Researcher: The target is a LuxR C-terminal-related transcriptional regulator from Gemmatimonas sp., with this sequence: MPYVFHDTSAMSRVTGNFMNPRDELSEILHRFRGLLRRSSSRRAIVHLLLEGCTRKQIALRLSRSQHTIDAHLKIIYREVGIGDRARLMLLATKLRDSGEL

The starting minibinder is: QIYFPDKELFEKMKKYLEENNVSDALIDKLKEEGLYNVMLLDFDEKDDYAILFVYDEKEKEVYEVKITKKGDDADVEIKEA

Here is the predicted structure of the unmutated complex.
């Protein structure tokens, strides 16, 4: 098999955001924008999260499996460097309020 | 290449690929679609098929990879998730 196992644990840990400098927040928002720009599915998921939809409701509304929704959320959490839904909602609200959703 | 974020997911996928002899079909389809380096996010095994969710860091895109076993052959379908 030409594919090999790679331990990715060292890739994962960009700093958590703990209400710290604007430069950290600005970098996090930049990465989040990039992920949303690349995928209309991720944009749709984030819009529905802001409307208060559960993951199951989002899957139904978008005609996708819950596994699909979870995969996109997993990538958002990983690449943006956030660990929870509350932080995701705050970042998404900032983007919506600035007209960038 | 397929990156594995943890060993449990890797072992689950490896066992499936070996038991069903579908590794070549999967790899060939990934290469055909230009997905040379992906990270496995999830592996969902059903009765007659399996779904992999993989992430291409270069394109920032998640793909759904459906493997359907048909006797000694396998169909692999890939689409953006």

Modeller: Every structure and binding effect described here is a computed prediction, not a laboratory measurement.

Researcher: Does mutating the binder with Asp42→Val and Phe53→Tyr enhance binding?

Modeller: No, predicted binding falls sharply, so the start remains the working design. Asp42, on strand 2, hydrogen-bonds to target His67, while Phe53, on strand 3, rests against target His67, Thr68 and Ala71. Valine cannot make that bond, but the variant has no reliable pose, and neither mutation can be singled out.

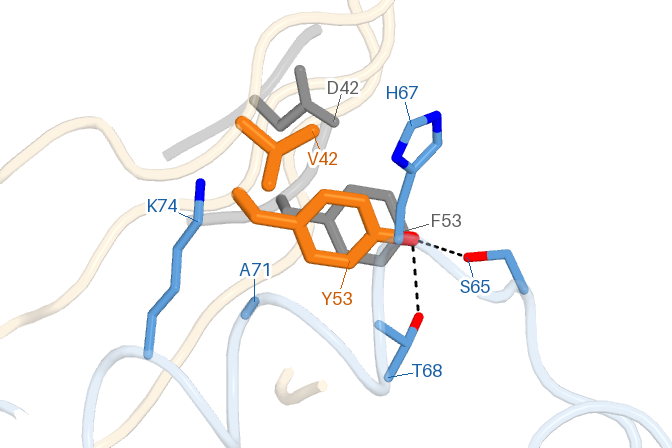
Asp42→Val and Phe53→Tyr near target His67, Thr68 and Ala71, with old side chains gray, new ones orange and target residues blue. In every panel, a dashed line is a polar contact in that particular model; the description keeps to bonds found in a majority of the models.

Researcher: If a variant with Tyr3→Leu and Glu59→Ala were built, would it beat the working design?

Modeller: Probably not; it is predicted to fall short. The binder sits differently, strand 1 residue 3 leaves target His6 and Thr8, and loop residue 59 loses its salt bridge and backbone hydrogen bond to target Arg38. Either loss could matter.

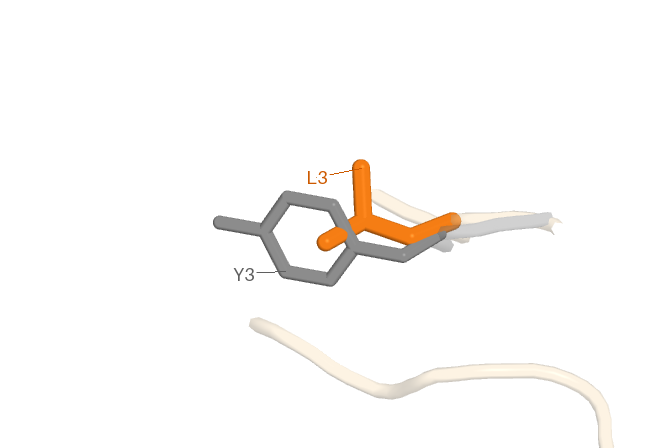
Tyr3→Leu, with the earlier binder overlaid on the variant's pose.

Researcher: Does Asp42→Trp make the binder stickier?

Modeller: No, less sticky in the prediction. Tryptophan lies against target His67 without aspartate's hydrogen bond, and binder Asp44 loses its hold on that histidine too. The bulky ring may disrupt a small polar network.

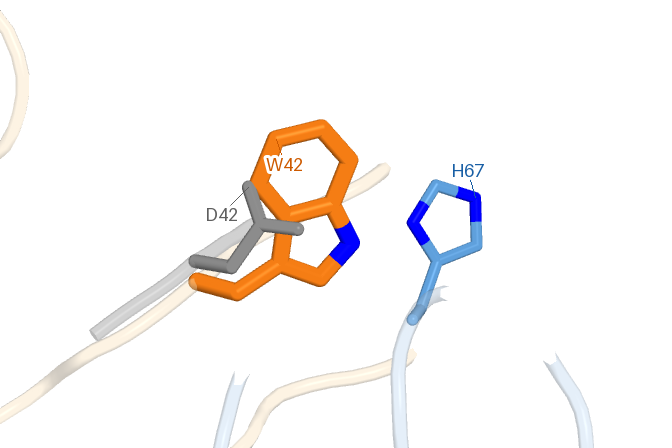
Asp42→Trp beside target His67.

Researcher: What's the verdict on Glu57→Tyr with Val62→Phe?

Modeller: Unfavorable: much weaker predicted binding. Binder Glu57, in a loop, sits near the similarly charged target Glu79, and Val62, on strand 4, touches target His72. Crowding by the new rings might outweigh any relief of repulsion, but there is no dependable pose to confirm it.

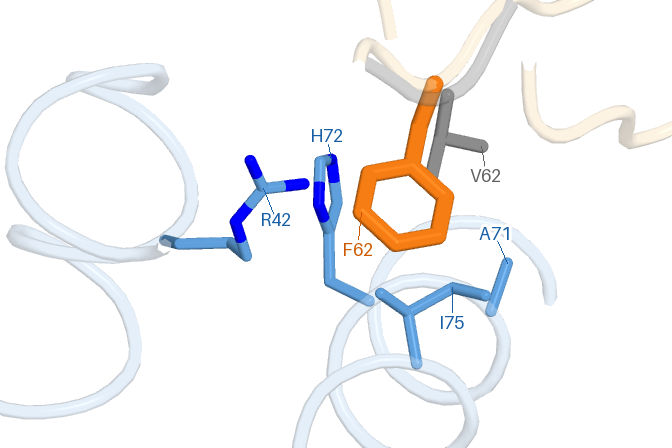
Val62→Phe overlaid on the earlier pose, near target Arg42, His72 and Ile75.

Researcher: Would one anticipate Lys60→Gln binding less well than the working design?

Modeller: No, far better binding is predicted, and this becomes the working design. On strand 4, glutamine keeps the contact with target Leu35 and the backbone hydrogen bond to target Arg42, but no longer leans on target Arg38. Removing a positive charge near arginines might help in this setting, though no added contact explains the gain.

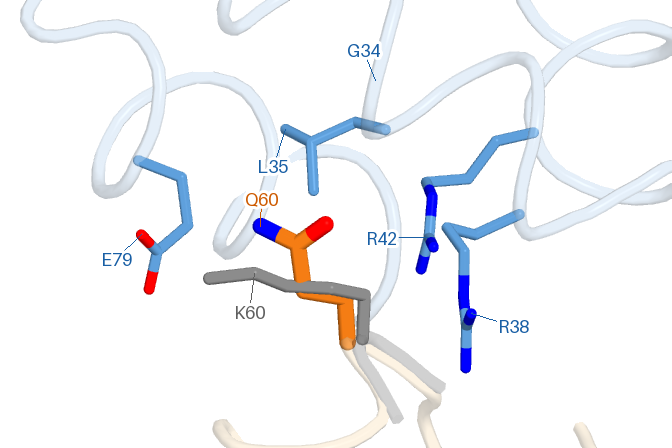
Lys60→Gln among target Leu35, Arg38 and Arg42.

Researcher: Do Met13→Leu and Gln60→Met enhance binding?

Modeller: No, they greatly reduce modelled binding. Binder position 13, in helix 1, has no lasting target contact either way. Met60 gives up target Leu35 and Arg42 and only grazes target Glu79. The binder shifts, and its Ile2 and Phe4 lose backbone bonds to target Val4 and His6, so the disturbance reaches well beyond the mutations.

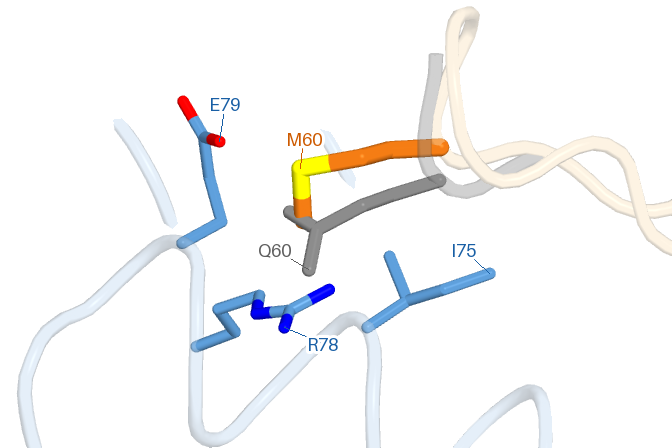
Gln60→Met near target Ile75, Arg78 and Glu79, with the earlier binder overlaid on the variant's pose.

Researcher: Would a variant with Phe4→Leu and Ala81→His beat the working design?

Modeller: Probably not; it is expected to fall far short. Phe4, on strand 1, touches target Phe5 and pairs its backbone with target His6 and Thr8. The binder's terminal Ala81 makes backbone hydrogen bonds to target Ser41 and His72. Either anchor may suffer, but the variant cannot be placed reliably.

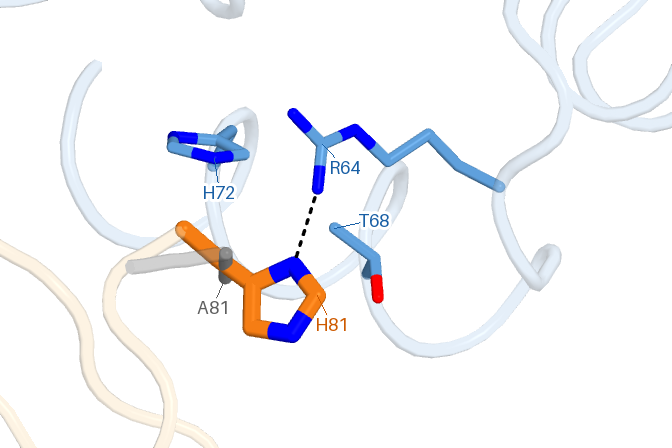
Ala81→His near target Arg64, Thr68 and His72.

Researcher: Do Met39→Glu and Phe53→His make the binder stickier?

Modeller: Yes, it is predicted to be stickier, and both are carried forward. On strand 2, Glu39 turns simple contact with target Arg78 into a salt bridge. His53 keeps phenylalanine's packing and adds a hydrogen bond to target Thr68. Together these seem to outweigh binder Leu41 losing its packing against target Lys74 and binder Asp42 its bond to target His67.

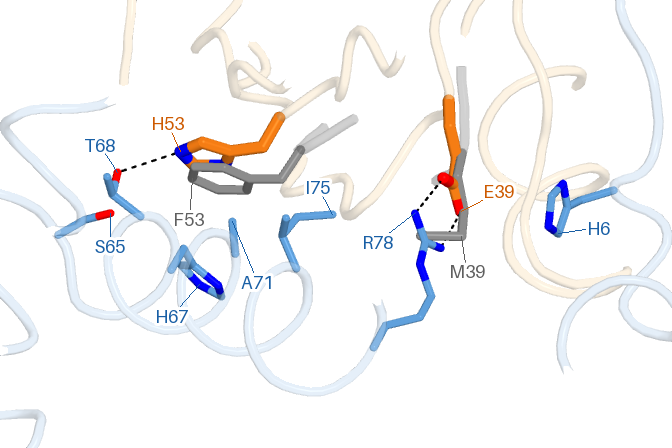
Met39→Glu and Phe53→His with target His67, Thr68, Ala71 and Arg78.

Researcher: What's the verdict on the reversal, Gln60→Lys?

Modeller: Indifferent: no real predicted change, so Gln60 stays. Both residues now touch target Leu35 and Arg38 and bond through the backbone to target Arg42. Glutamine's earlier advantage apparently depends on the rest of the binder, so charge alone cannot explain it.

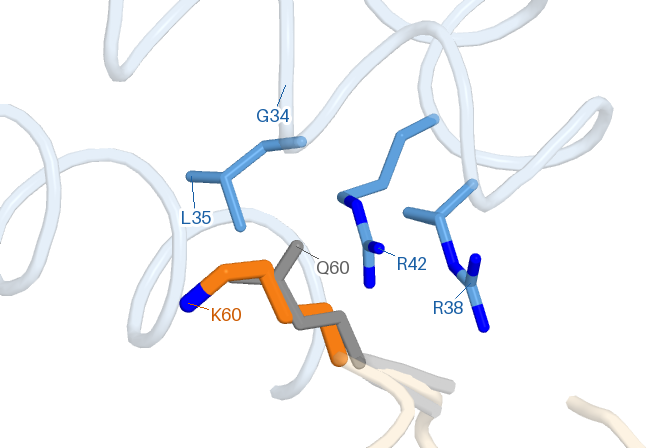
Gln60→Lys beside target Leu35, Arg38 and Arg42.

Researcher: Would one anticipate weaker binding from Asp24→Trp with Ile27→Tyr?

Modeller: Yes, weaker binding is predicted. In helix 2, Trp24 reaches target Met1 and Pro2 where aspartate had no stable partner, and residue 27 trades target Met1 for Pro2 and Tyr3. Binder Asp42 also regains target His67. These added contacts don't explain the decline.

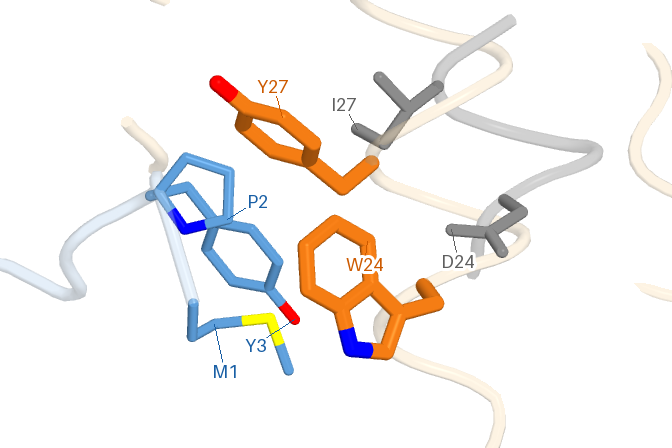
Asp24→Trp and Ile27→Tyr with target Met1, Pro2 and Tyr3.

Researcher: Do Gln60→Asn and Glu61→Asp enhance binding?

Modeller: No, computed binding drops steeply. Both strand 4 side chains shorten, and the binder adopts another pose. Residue 60 leaves target Leu35, Arg38 and Arg42 for Ile75 and Arg78. Residue 61 keeps its salt bridge to target Arg42 and adds one to Arg38, apparently without compensating.

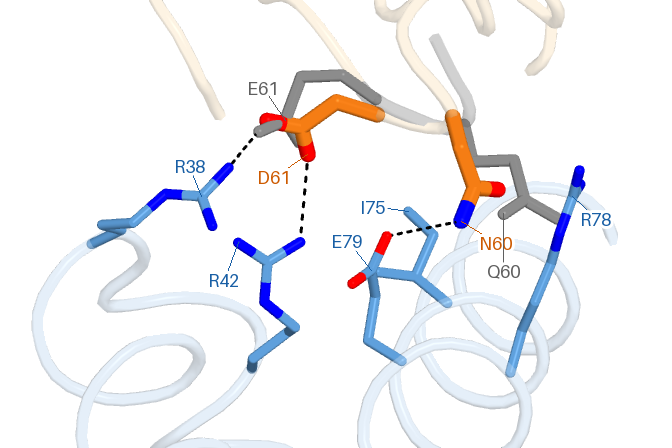
Gln60→Asn and Glu61→Asp near target Arg38, Arg42, Ile75 and Arg78, with the earlier binder overlaid on the variant's pose.

Researcher: If built, would Phe4→Trp with Lys7→Gln beat the working design?

Modeller: Probably not; they are predicted to be even, and neither mutation is kept. Binder residue 4 exchanges contact with target Tyr3 and backbone pairing with His6 for packing along target Phe5, His6 and Asp7 and a backbone bond to Thr8. In helix 1, residue 7 lets go of target Phe5. Gains and losses may cancel.

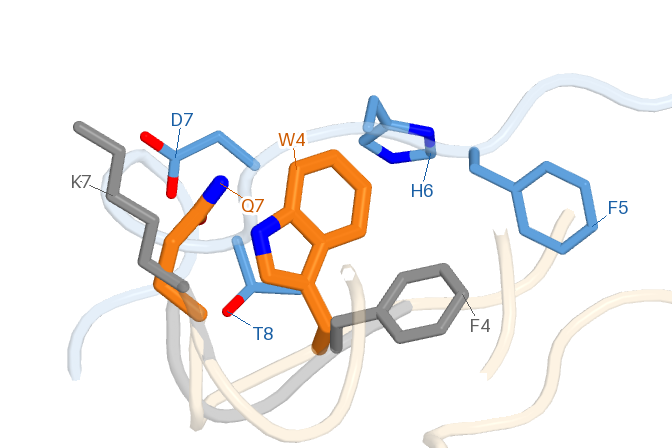
Phe4→Trp and Lys7→Gln along target Phe5 to Thr8, with the earlier binder overlaid on the variant's pose.

Researcher: Does Ser23→Thr make the binder stickier?

Modeller: No, about equally sticky as modelled, so serine stays. This helix 2 position loses its contact with target Met1, which suggests that contact contributes little.

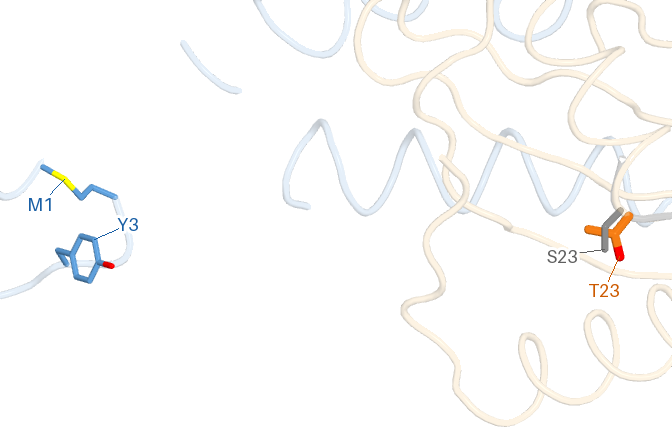
Ser23→Thr near target Met1 and Tyr3.

Researcher: What's the verdict on Glu61→Trp?

Modeller: Unfavorable: far weaker predicted binding. The salt bridge to target Arg42 disappears, and tryptophan merely brushes target Arg38. Binder Asp42 recovers its bond to target His67, but the lost charge pair appears to matter more.

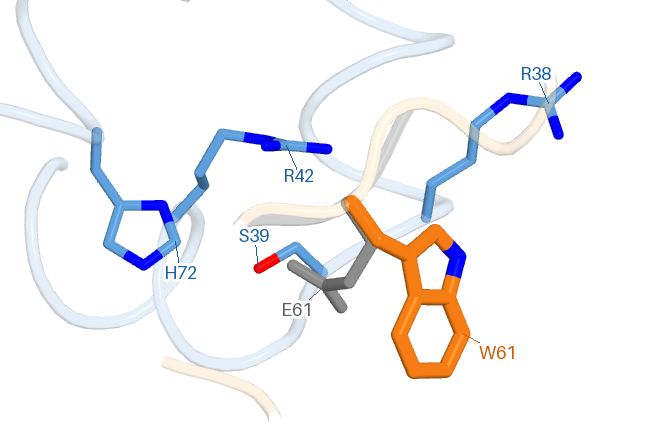
Glu61→Trp near target Arg38 and Arg42.

Researcher: Would one anticipate His53→Tyr with Ala81→Asn binding less well?

Modeller: Yes, much weaker binding is expected. Tyr53 hydrogen-bonds to target Ser65 instead of Thr68 and leaves Ala71. Asn81 keeps its backbone bonds and adds bonds to target Arg64 and Thr68. Further hydrogen bonds form elsewhere, but the binder shifts and its Glu61 parts from target Arg42, which may be the greater cost.

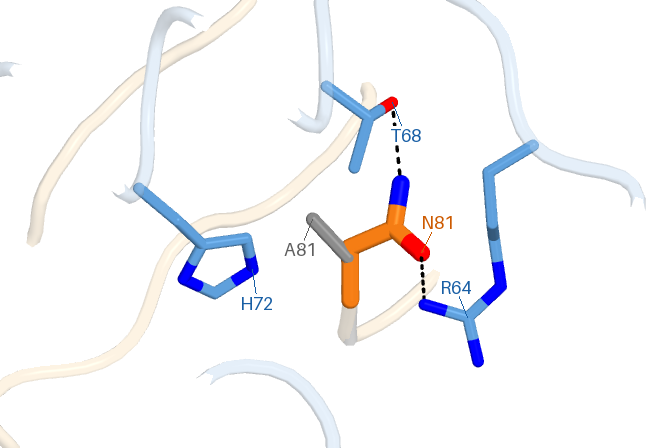
Ala81→Asn with target Arg64, Thr68 and His72.

Researcher: Do Leu41→Ile and Gln60→Ile enhance binding?

Modeller: No, predicted binding is far poorer, with no trustworthy pose. Leu41, on strand 2, nestles against target Ala71 and Ile75 and bonds through its backbone to Lys74, while Gln60 lies against target Leu35 and Arg38. Isoleucine branches close to the backbone and might fit either site badly.

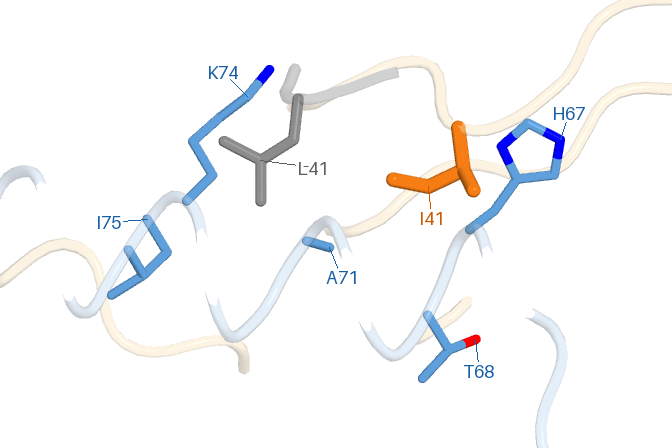
Leu41→Ile overlaid on the earlier pose, near target Ala71, Lys74 and Ile75.

Researcher: Would a variant with Pro5→Thr and Ile27→Leu beat the working design?

Modeller: Most likely, yes; it is predicted to bind better and takes its place. Loop residue 5 goes from skimming target His6 and Thr8 to resting on His6, and residue 27 moves from target Met1 to Pro2. Binder Ile2 and Met13 gain contact with target Tyr3, and binder Phe4 with target Val4. The pair seems to seat the target's N-terminal segment more snugly.

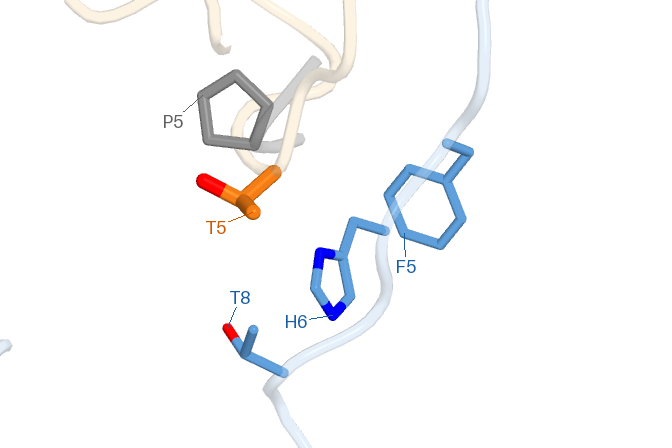
Pro5→Thr beside target Phe5, His6 and Thr8.

Researcher: Do Asp44→Met and Glu61→Lys make the binder stickier?

Modeller: No, far less sticky by prediction. On strand 2, methionine cannot reproduce Asp44's hydrogen bond to target His67, and Lys61 would put a positive charge where glutamate paired with target Arg42. Both are plausible causes, though this step yields no convincing pose.

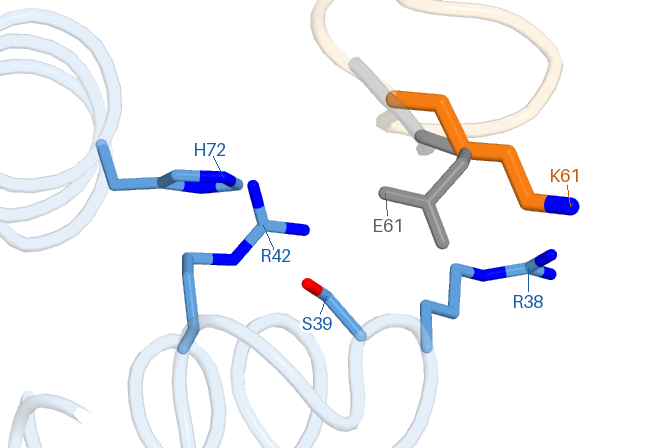
Glu61→Lys near target Arg38 and Arg42.

Researcher: What's the verdict on Glu59→Ala alone?

Modeller: Unfavorable: much weaker computed binding. The salt bridge and backbone bond to target Arg38 both vanish, and the binder docks differently. With no accompanying mutation, this step points to Glu59 as an anchor.

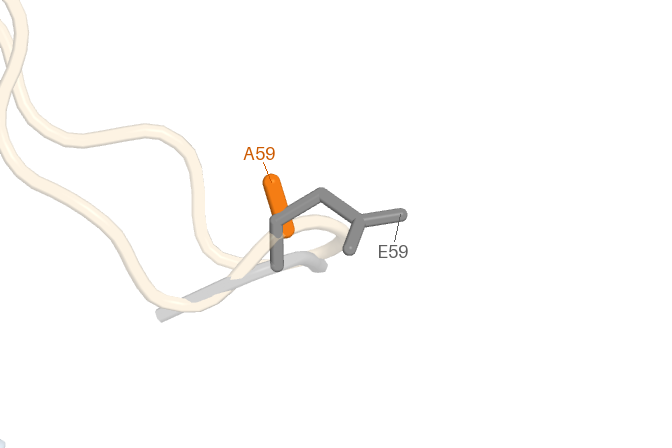
Glu59→Ala, with the earlier binder overlaid on the variant's pose.

Researcher: Which design is best overall?

Modeller: The one carrying Pro5→Thr, Ile27→Leu, Met39→Glu, Phe53→His and Lys60→Gln. It has a confidently modelled interface and is predicted to bind far better than the start. Its sequence is: QIYFTDKELFEKMKKYLEENNVSDALLDKLKEEGLYNVELLDFDEKDDYAILHVYDEKEQEVYEVKITKKGDDADVEIKEA

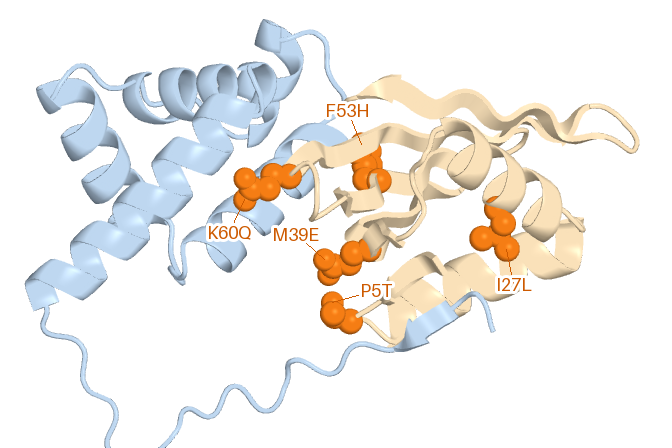
The whole final complex, with the target pale blue, the binder pale orange and side chains that differ from the start as orange spheres.

Researcher: What does this target want from a binder?

Modeller: The predictions favor acidic side chains facing its helical arginines: binder Glu59 at target Arg38, Glu61 at target Arg42 and Glu39 at target Arg78. Single mutations support the first two, while Glu39 arrives only alongside His53.

Around target His67 and Thr68, they favor compact hydrogen-bonding residues, namely binder Asp42, Asp44 and His53. Nearby, binder Leu41, Tyr55 and Val62 supply nonpolar surface against target Ala71, Ile75 and His72, and binder Ala81 attaches through its backbone. The target's N-terminal segment is held by backbone pairing with binder Ile2 and Phe4, supported by packing from Thr5, Met13 and Leu27. Binder position 60 suits a long polar side chain, either glutamine or, in some backgrounds, lysine.

The predictions argue against removing the acids at binder positions 59 and 61 or placing tryptophan at 42. Tyrosine at 53 and methionine, asparagine or isoleucine at 60 also fare poorly, though always alongside another mutation. Extra contacts alone are no guide: the predictions favor keeping the pose and its salt bridges intact.